An exposed stretch of β-strand poses two chemical problems for a binder. Its backbone can offer hydrogen bonds only to a partner in the right geometry, and its side chains may mix charged groups with oily ones. The site here has such a strand, with a helix close by, and belongs to a bacterial metal-sulfur cluster assembly factor. The binder is a nanobody. Nothing is measured in a lab: the structures are computed, and each effect is judged from a predicted interface.

Target sequence: MVDKEKVITALRDVYDPEIGVNVVDLGLIKELKIDNDNVTVDMVLTIPGCPLREYMISQVRETVESVEGVKSVTVNLLDDVWSW

Starting nanobody: QVQLQESGGGLVQAGGSLRLSCAASGSIGEIIRDDWDRQAPGKQRELVATIIGDGSTNYADSVKGRFTISRDNAKNTVYLQMNSLKPEDTAVYYCNATMRSEIGIKLQYWGQGTQVTVSS

This is the structural model for those sequences.
């Protein structure tokens, strides 16, 4: 059983390289859906069209994949505008 | 912490009606969406009905015209009125709610489910 709090805690270790603040505290993580061992993360980036888009997506995916019990991770990048 | 508890399930004859309730308790945040899903033996869980924060609803084609989702905000309770029940409606019915947590992330919570059995 995947624990929501462990996923959120792990995501606090993922930092936006431009701002130097983790993705949770920046408000980049908009929704977590946990269905058994499958996790879906809906997120935004600080800048539309960020050149580090794929880097950020892969960091989030890899970090959530490392959480106990997680078998698959889907990261959806939303079109919403980031606001702190 | 949020807990969802379904009630109102049971055995009913085809053509009958049941009303399911899903009561939310705990640290209830901003409600984004409430859903009813169902899972019949050996089948994948399917979405049955949705009600969002503005009161808009949506239904699976298989239940349109027979099922109605509603919410009582004062009681933090979501209902599913099921009319004209058919044997193929037999399933465990789960409520789930999407709420904005205190840190701003939307989180989904599930109830444990209530059995609905429709006999012919």
């Amino acid at each position: 059983m995947v624990d929501k709090e462990k996923v959120i805690t792990a995501l606090r270790d993922v930092y936006d390289p431009e701002i130097g603040v983790n993705v949770v505290d920046l408000g980049l993580i908009k929704e977590l859906k946990i269905d058994n061992d499958n996790v879906t993360v809906d997120m935004v980036l600080t800048i539309p069209g960020c050149p580090l888009r794929e880097y950020m997506i892969s960091q989030v995916r890899e970090t959530v994949e490392s959480v106990e019990g997680v078998k698959s991770v889907t990261v959806n990048l939303l079109d919403d505008v980031w606001s702190w | 912490q949020v807990q969802l508890q379904e009630s109102g399930g049971g055995l009913v004859q085809a053509g009958g009606s049941l009303r399911l309730s899903c009561a939310a308790s705990g640290s209830i945040g901003e409600i984004i969406r409430d859903d009813w899903d169902r899972q019949a033996p050996g089948k994948q869980r399917e979405l049955v009905a949705t009600i969002i924060g503005d009161g808009s609803t949506n239904y699976a084609d298989s239940v349109k015209g027979r099922f109605t989702i509603s919410r009582d905000n004062a009681k933090n309770t979501v209902y599913l009125q099921m009319n004209s029940l058919k044997p193929e409606d037999t399933a465990v019915y789960y409520c789930n709610a999407t709420m904005r947590s205190e840190i701003g992330i939307k989180l989904q919570y599930w109830g444990q489910g209530t059995q609905v059995t429709v006999s012919s």

Numbering runs sequentially along each chain, without an antibody scheme. At the outset, the nanobody's CDR3 loop lies along the target's strand, Lys30 to Asp35, and reaches the target's helical Lys4 and Ile8. Each mutant is built on the best design so far, the incumbent, and compared with it.

The first mutant has asparagine in place of the binder's Arg33, serine in place of Thr98 and glutamate in place of Lys106. The modelled interaction gets weaker, and no reliable pose emerges. In the incumbent, Arg33 forms a salt bridge with the target's Glu31, Lys106 rests against it and Thr98 grazes it. Removing two positive charges and adding a negative one beside that carboxylate is plausibly unfavorable.

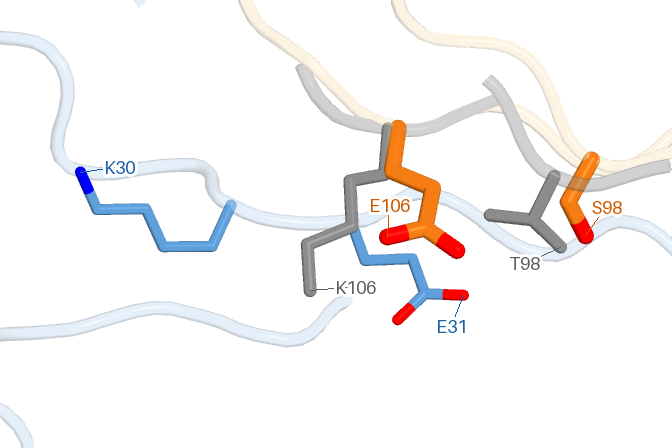
Glutamate at 106 and serine at 98 near the target's Lys30 and Glu31, with old side chains gray, new ones orange and target residues blue. Each close-up shows one of several predicted models, with close polar atoms joined by dashes; the text goes by what most predictions agree on, which may be fewer bonds.

Proline in place of the binder's Gly104, on its own, weakens the modelled interaction. The glycine only brushes the target's Lys30, and the mutant has no dependable pose, so contacts explain little. The loop may need a backbone shape that proline's ring forbids.

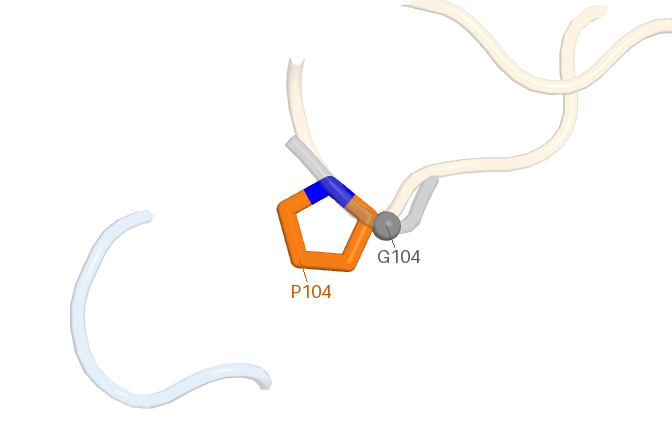
Proline in place of Gly104, with no target residue near enough to draw.

With leucine in place of the binder's Arg33, proline in place of Ile105 and serine in place of Lys106, the modelled interaction is weaker. The incumbent's Ile105 sits against the target's Ile29 and Glu31, while the backbone of Lys106 hydrogen-bonds to the target's Lys30 and Leu32. The mutant's placement is uncertain, but proline could distort that pairing, and leucine cannot replace a salt bridge.

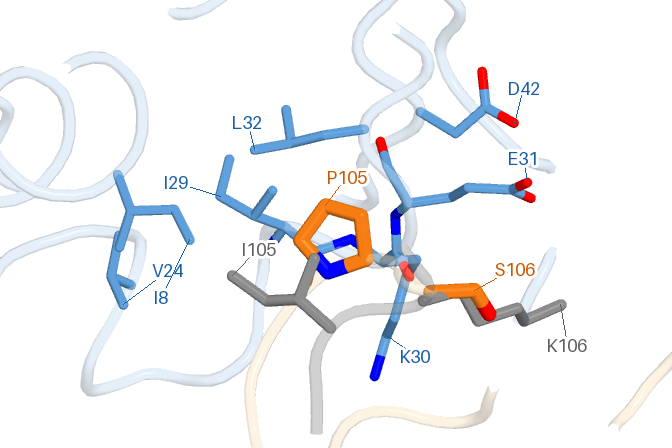
Serine at 106 and proline at 105, overlaid on the earlier pose near the target's Ile29, Lys30, Glu31 and Leu32.

Next come glycine in place of the binder's Thr98, serine in place of Lys106 and isoleucine in place of Leu107. The modelled interaction weakens, leaving no trustworthy pose. Leu107 normally nestles against the target's Lys4 and Leu32, and isoleucine keeps its oily character. Losing the long, positive side chain beside the target's Glu31 is a possible cause, though the substitutions cannot be separated.

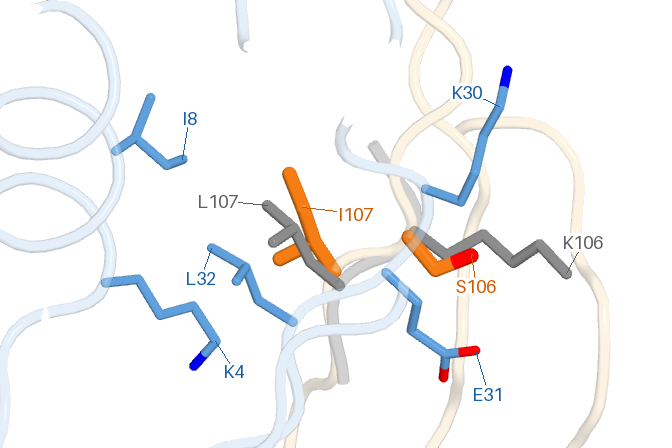
Serine at 106 and isoleucine at 107, overlaid on the earlier pose near the target's Lys4, Glu31 and Leu32.

Glutamate in place of the binder's Ile103, arginine in place of Lys106 and phenylalanine in place of Leu107 give a weaker modelled interaction. With no firm pose, the incumbent is the only guide. Its Ile103 leans on the target's Ile8, a poor neighbor for a carboxylate, and an aromatic ring at 107 may crowd the target's Lys4 and Leu32.

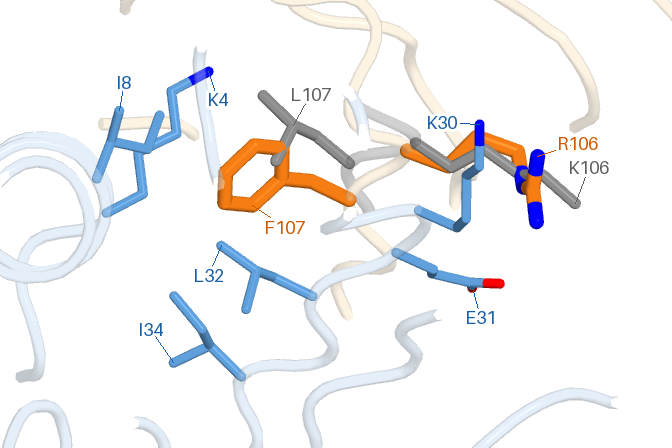
Arginine at 106 and phenylalanine at 107, with the target's Lys4, Ile8, Glu31 and Leu32.

Valine in place of the binder's Ile103 leaves the modelled interaction essentially unchanged. The shorter side chain trades the target's Ile8 for Val24, and the binder's Ile105 gains the target's Leu32. Meanwhile, the binder's Arg45 loses its salt bridge to the target's Asp35, and Gln108 its hydrogen bond to the target's Lys4. Gains and losses seem to cancel, and the incumbent stays.

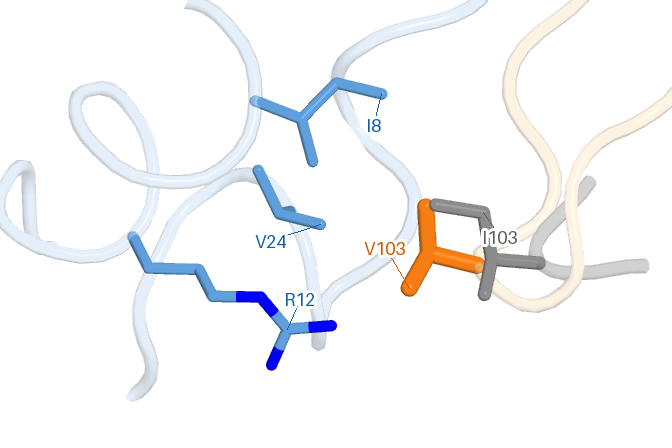
Valine in place of Ile103, with the target's Ile8, Arg12 and Val24.

Another mutant carries glutamate in place of the binder's Arg33, valine in place of Ile103 and glycine in place of Leu107. Its modelled interaction is weaker and its pose unresolved. Since the valine is tolerated alone, suspicion falls on the charge reversal facing the target's Glu31 and the loss of a side chain against the target's Lys4 and Leu32.

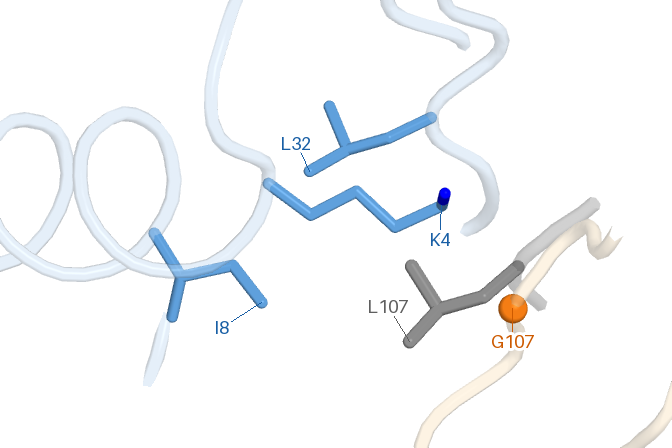
Glycine in place of Leu107, overlaid on the earlier pose with the target's Lys4, Ile8 and Leu32.

Putting serine in place of the binder's Ile105, glutamate in place of Lys106 and phenylalanine in place of Leu107 makes the modelled interaction weaker. No convincing pose results. Serine offers little hydrocarbon to the target's Ile29, glutamate may repel the target's Glu31, and phenylalanine may be too broad for leucine's place.

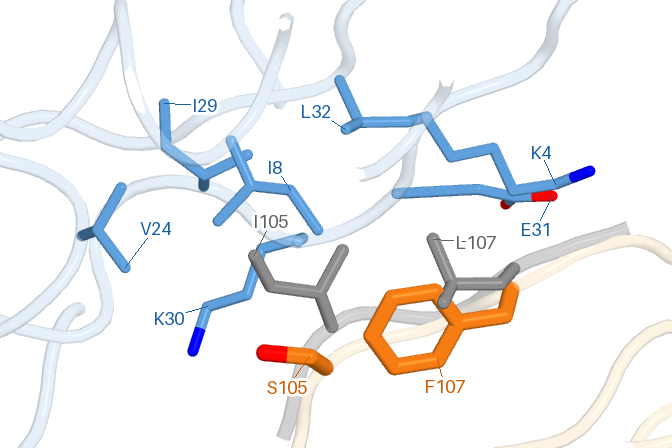
Phenylalanine at 107 and serine at 105, overlaid on the earlier pose near the target's Lys4, Ile8, Ile29 and Leu32.

For tryptophan in place of the binder's Arg33, threonine in place of Gly104 and proline in place of Leu107, the modelled interaction comes out weaker, without a settled pose. Tryptophan cannot form the salt bridge to the target's Glu31. Threonine restricts a flexible position, and proline may kink the segment lying along the target's Leu32.

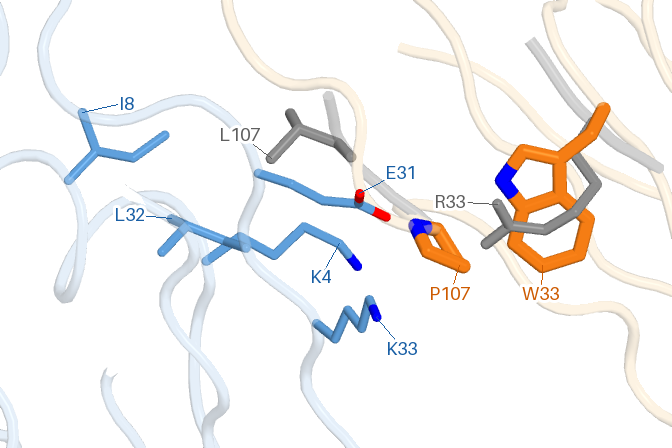
Tryptophan at 33 and proline at 107, overlaid on the earlier pose near the target's Lys4, Glu31, Leu32 and Lys33.

Valine in place of the binder's Ile103, valine in place of Leu107 and lysine in place of Gln108 make the modelled interaction stronger. Val103 touches both Ile8 and Val24 on the target, and Val107 adds the target's Ile34 to leucine's old partners. Where Gln108 had a hydrogen bond to the target's Lys4, Lys108 pairs backbone to backbone with the target's Leu32 and Ile34 and lies against Lys33.

The binder's Gln1 and Ser27 also gain contacts near the target's N-terminus, although the Arg45 salt bridge is lost. Longer strand pairing is a likely benefit, and valine favors strand geometry. This becomes the incumbent, with all three substitutions carried forward.

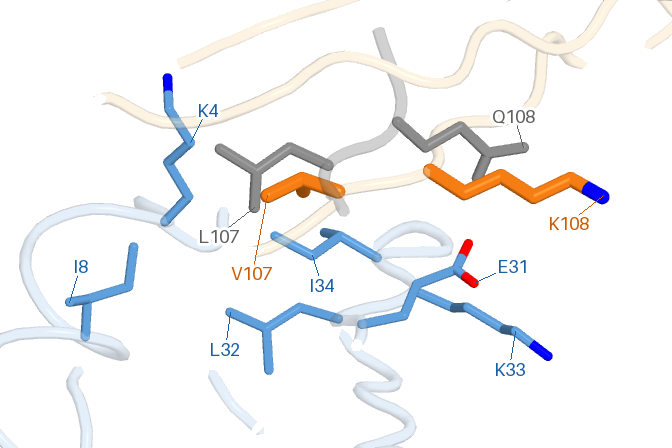
Valine at 107 and lysine at 108, with the target's Lys4, Leu32, Lys33 and Ile34.

Glutamine in place of the binder's Tyr109 strengthens the modelled interaction. Both side chains rest on the target's Ile34, so the differences lie nearby. The binder's Trp110 now makes a backbone hydrogen bond with that isoleucine, and Arg45 regains the target's Asp35. In exchange, Val107 leaves the target's Ile34 and Lys106 loses a salt bridge with the target's Glu31. Perhaps the slimmer side chain lets the strands pair further along. Gln109 joins the incumbent.

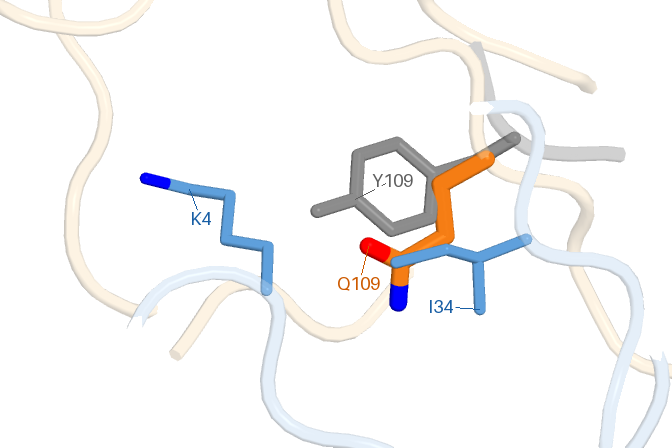
Glutamine in place of Tyr109, with the target's Lys4 and Ile34.

With threonine in place of the binder's Val103, arginine in place of Lys106 and tyrosine in place of Gln109, the modelled interaction gets much weaker. Arginine adds a salt bridge to the target's Glu31, but the more polar threonine keeps only the target's Val24 and loses Ile8. The binder's Trp110 backbone bond and Arg45 salt bridge disappear as tyrosine returns, mirroring the previous mutant. These losses apparently outweigh the gains, which include small ones at the N-terminus.

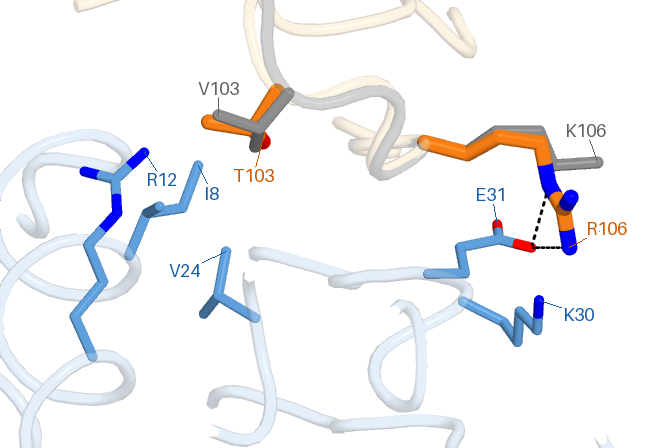
Arginine at 106 and threonine at 103, with the target's Ile8, Val24 and Glu31.

Arginine in place of the binder's Lys106, glycine in place of Val107 and proline in place of Lys108 sharply weaken the modelled interaction, and no credible pose remains. Proline lacks the amide hydrogen that position 108 would need for its full pairing with the target's Leu32 and Ile34. Glycine also removes the hydrocarbon facing the target's Lys4 and Leu32.

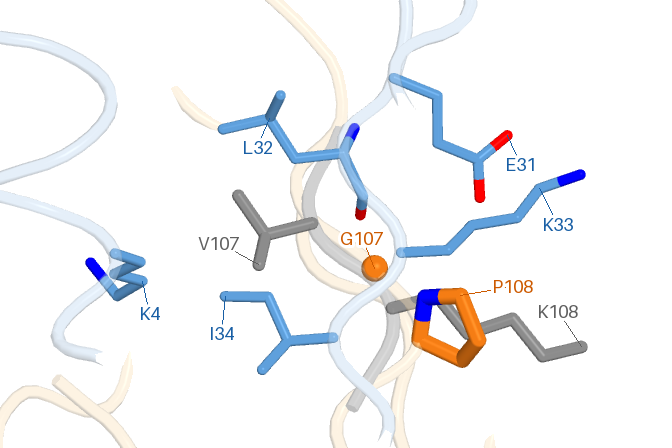
Proline at 108 and glycine at 107, overlaid on the earlier pose near the target's Lys4, Leu32, Lys33 and Ile34.

The next mutant has asparagine in place of the binder's Ser27, alanine in place of Ile105 and arginine in place of Val107. The modelled interaction is far weaker, with no reliable pose. Ser27 merely skims the target's Lys4, but Ile105 by now touches the target's Ile8, Val24, Ile29, Glu31 and Leu32. Alanine is probably too small for that space, while arginine brings positive charge toward the target's Lys4.

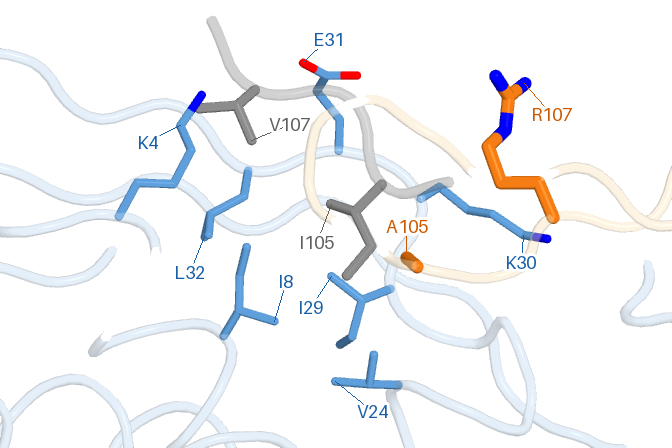
Alanine at 105 and arginine at 107, with the target's Lys4, Ile8, Val24, Ile29 and Leu32.

Tyrosine in place of the binder's Val103, arginine in place of Lys106 and lysine in place of Val107 leave the modelled interaction much weaker and the pose in doubt. Tyrosine may be too large where valine meets the target's Ile8 and Val24. Lysine at 107 would put a charge between the target's oily Leu32 and its like-charged Lys4.

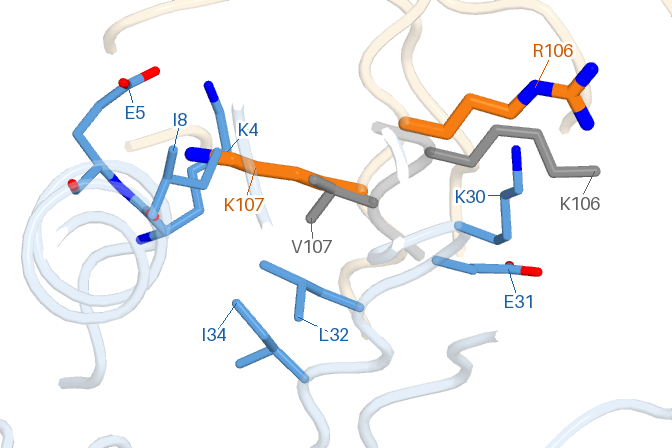
Arginine at 106 and lysine at 107, overlaid on the earlier pose near the target's Lys4, Glu31 and Leu32.

Given aspartate in place of the binder's Asn58, threonine in place of Ser101 and arginine in place of Lys106, the modelled interaction gets stronger. Position 58 has no lasting target contact before or after, and position 101 still just grazes the target's Ile8. Arg106 keeps the backbone bonds and adds a salt bridge to the target's Glu31. That is the most visible explanation, though arginine is never tested alone, and its earlier appearances suggest it cannot offset damage elsewhere. All three substitutions enter the incumbent.

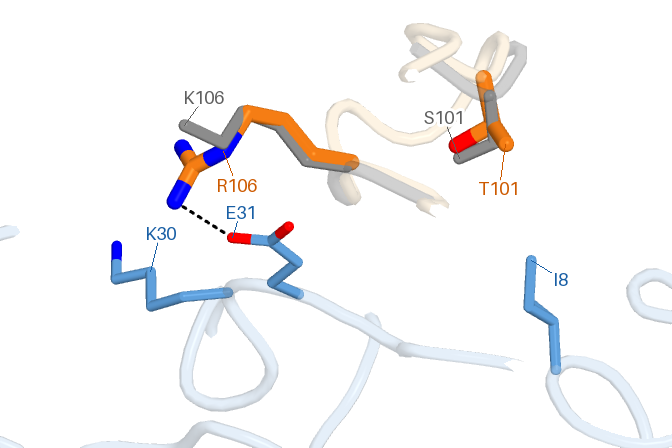
Arginine at 106 and threonine at 101, with the target's Ile8, Lys30 and Glu31.

With leucine in place of the binder's Thr101, asparagine in place of Arg106 and leucine in place of Lys108, the modelled interaction weakens greatly. The backbone bonds at 106 and 108 survive, and the leucines pick up the target's Lys4 and Glu31, respectively. However, the salt bridge to the target's Glu31 is gone, and the binder's Ile105 slips off the target's Val24 and Leu32. Strand pairing alone seems insufficient.

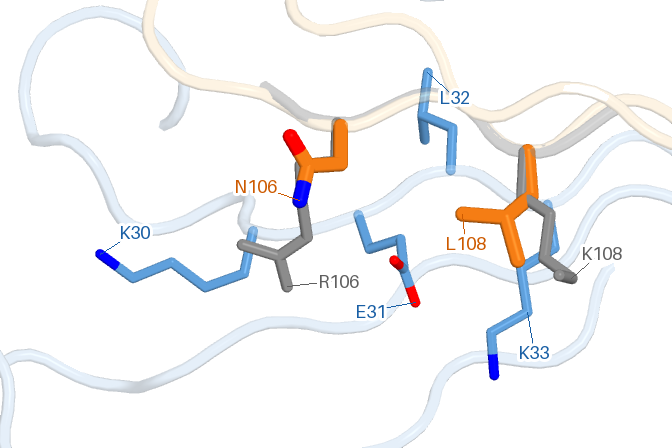
Leucine at 108 and asparagine at 106, with the target's Lys30, Glu31, Leu32 and Lys33.

The best design overall is therefore the incumbent carrying Asp58, Thr101, Val103, Arg106, Val107, Lys108 and Gln109. Its modelled interaction is far stronger than the starting nanobody's, and its interface is predicted with confidence.

Final sequence: QVQLQESGGGLVQAGGSLRLSCAASGSIGEIIRDDWDRQAPGKQRELVATIIGDGSTDYADSVKGRFTISRDNAKNTVYLQMNSLKPEDTAVYYCNATMRTEVGIRVKQWGQGTQVTVSS

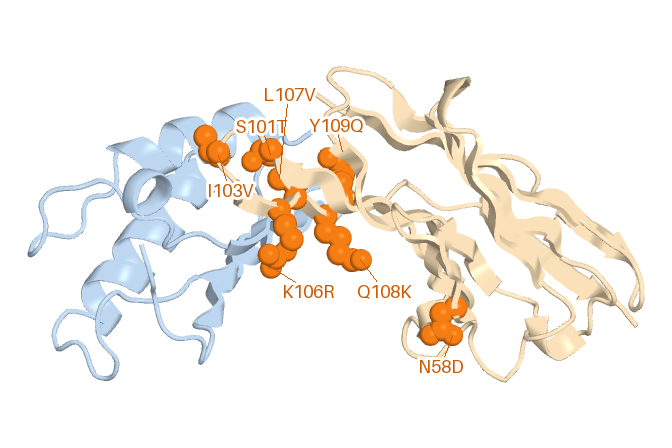
The final complex, with the target pale blue, the binder pale orange and side chains that differ from the start as orange spheres.

For this target, the predictions favor a binder that pairs with the exposed strand, using the backbone of positions 106, 108 and 110 to meet the target's Lys30, Leu32 and Ile34. They favor branched, oily side chains on the binder: valine at 103 and isoleucine at 105 over the target's Ile8 and Val24, and valine at 107 against the target's Lys4 and Leu32. Glutamine is preferred to tyrosine at 109, and lysine serves at 108, although its charge has no evident partner. Arginines at binder positions 106 and 45 answer the target's Glu31 and Asp35, while the binder's first few residues and Gln112 add peripheral contacts.

The predictions disfavor proline in place of the binder's Gly104. With less certainty, because these substitutions come in groups, they also argue against proline in the paired segment, acids facing the target's Glu31, polar or bulky residues at 103, small ones at 105, and glycine, aromatic rings or positive charges at 107.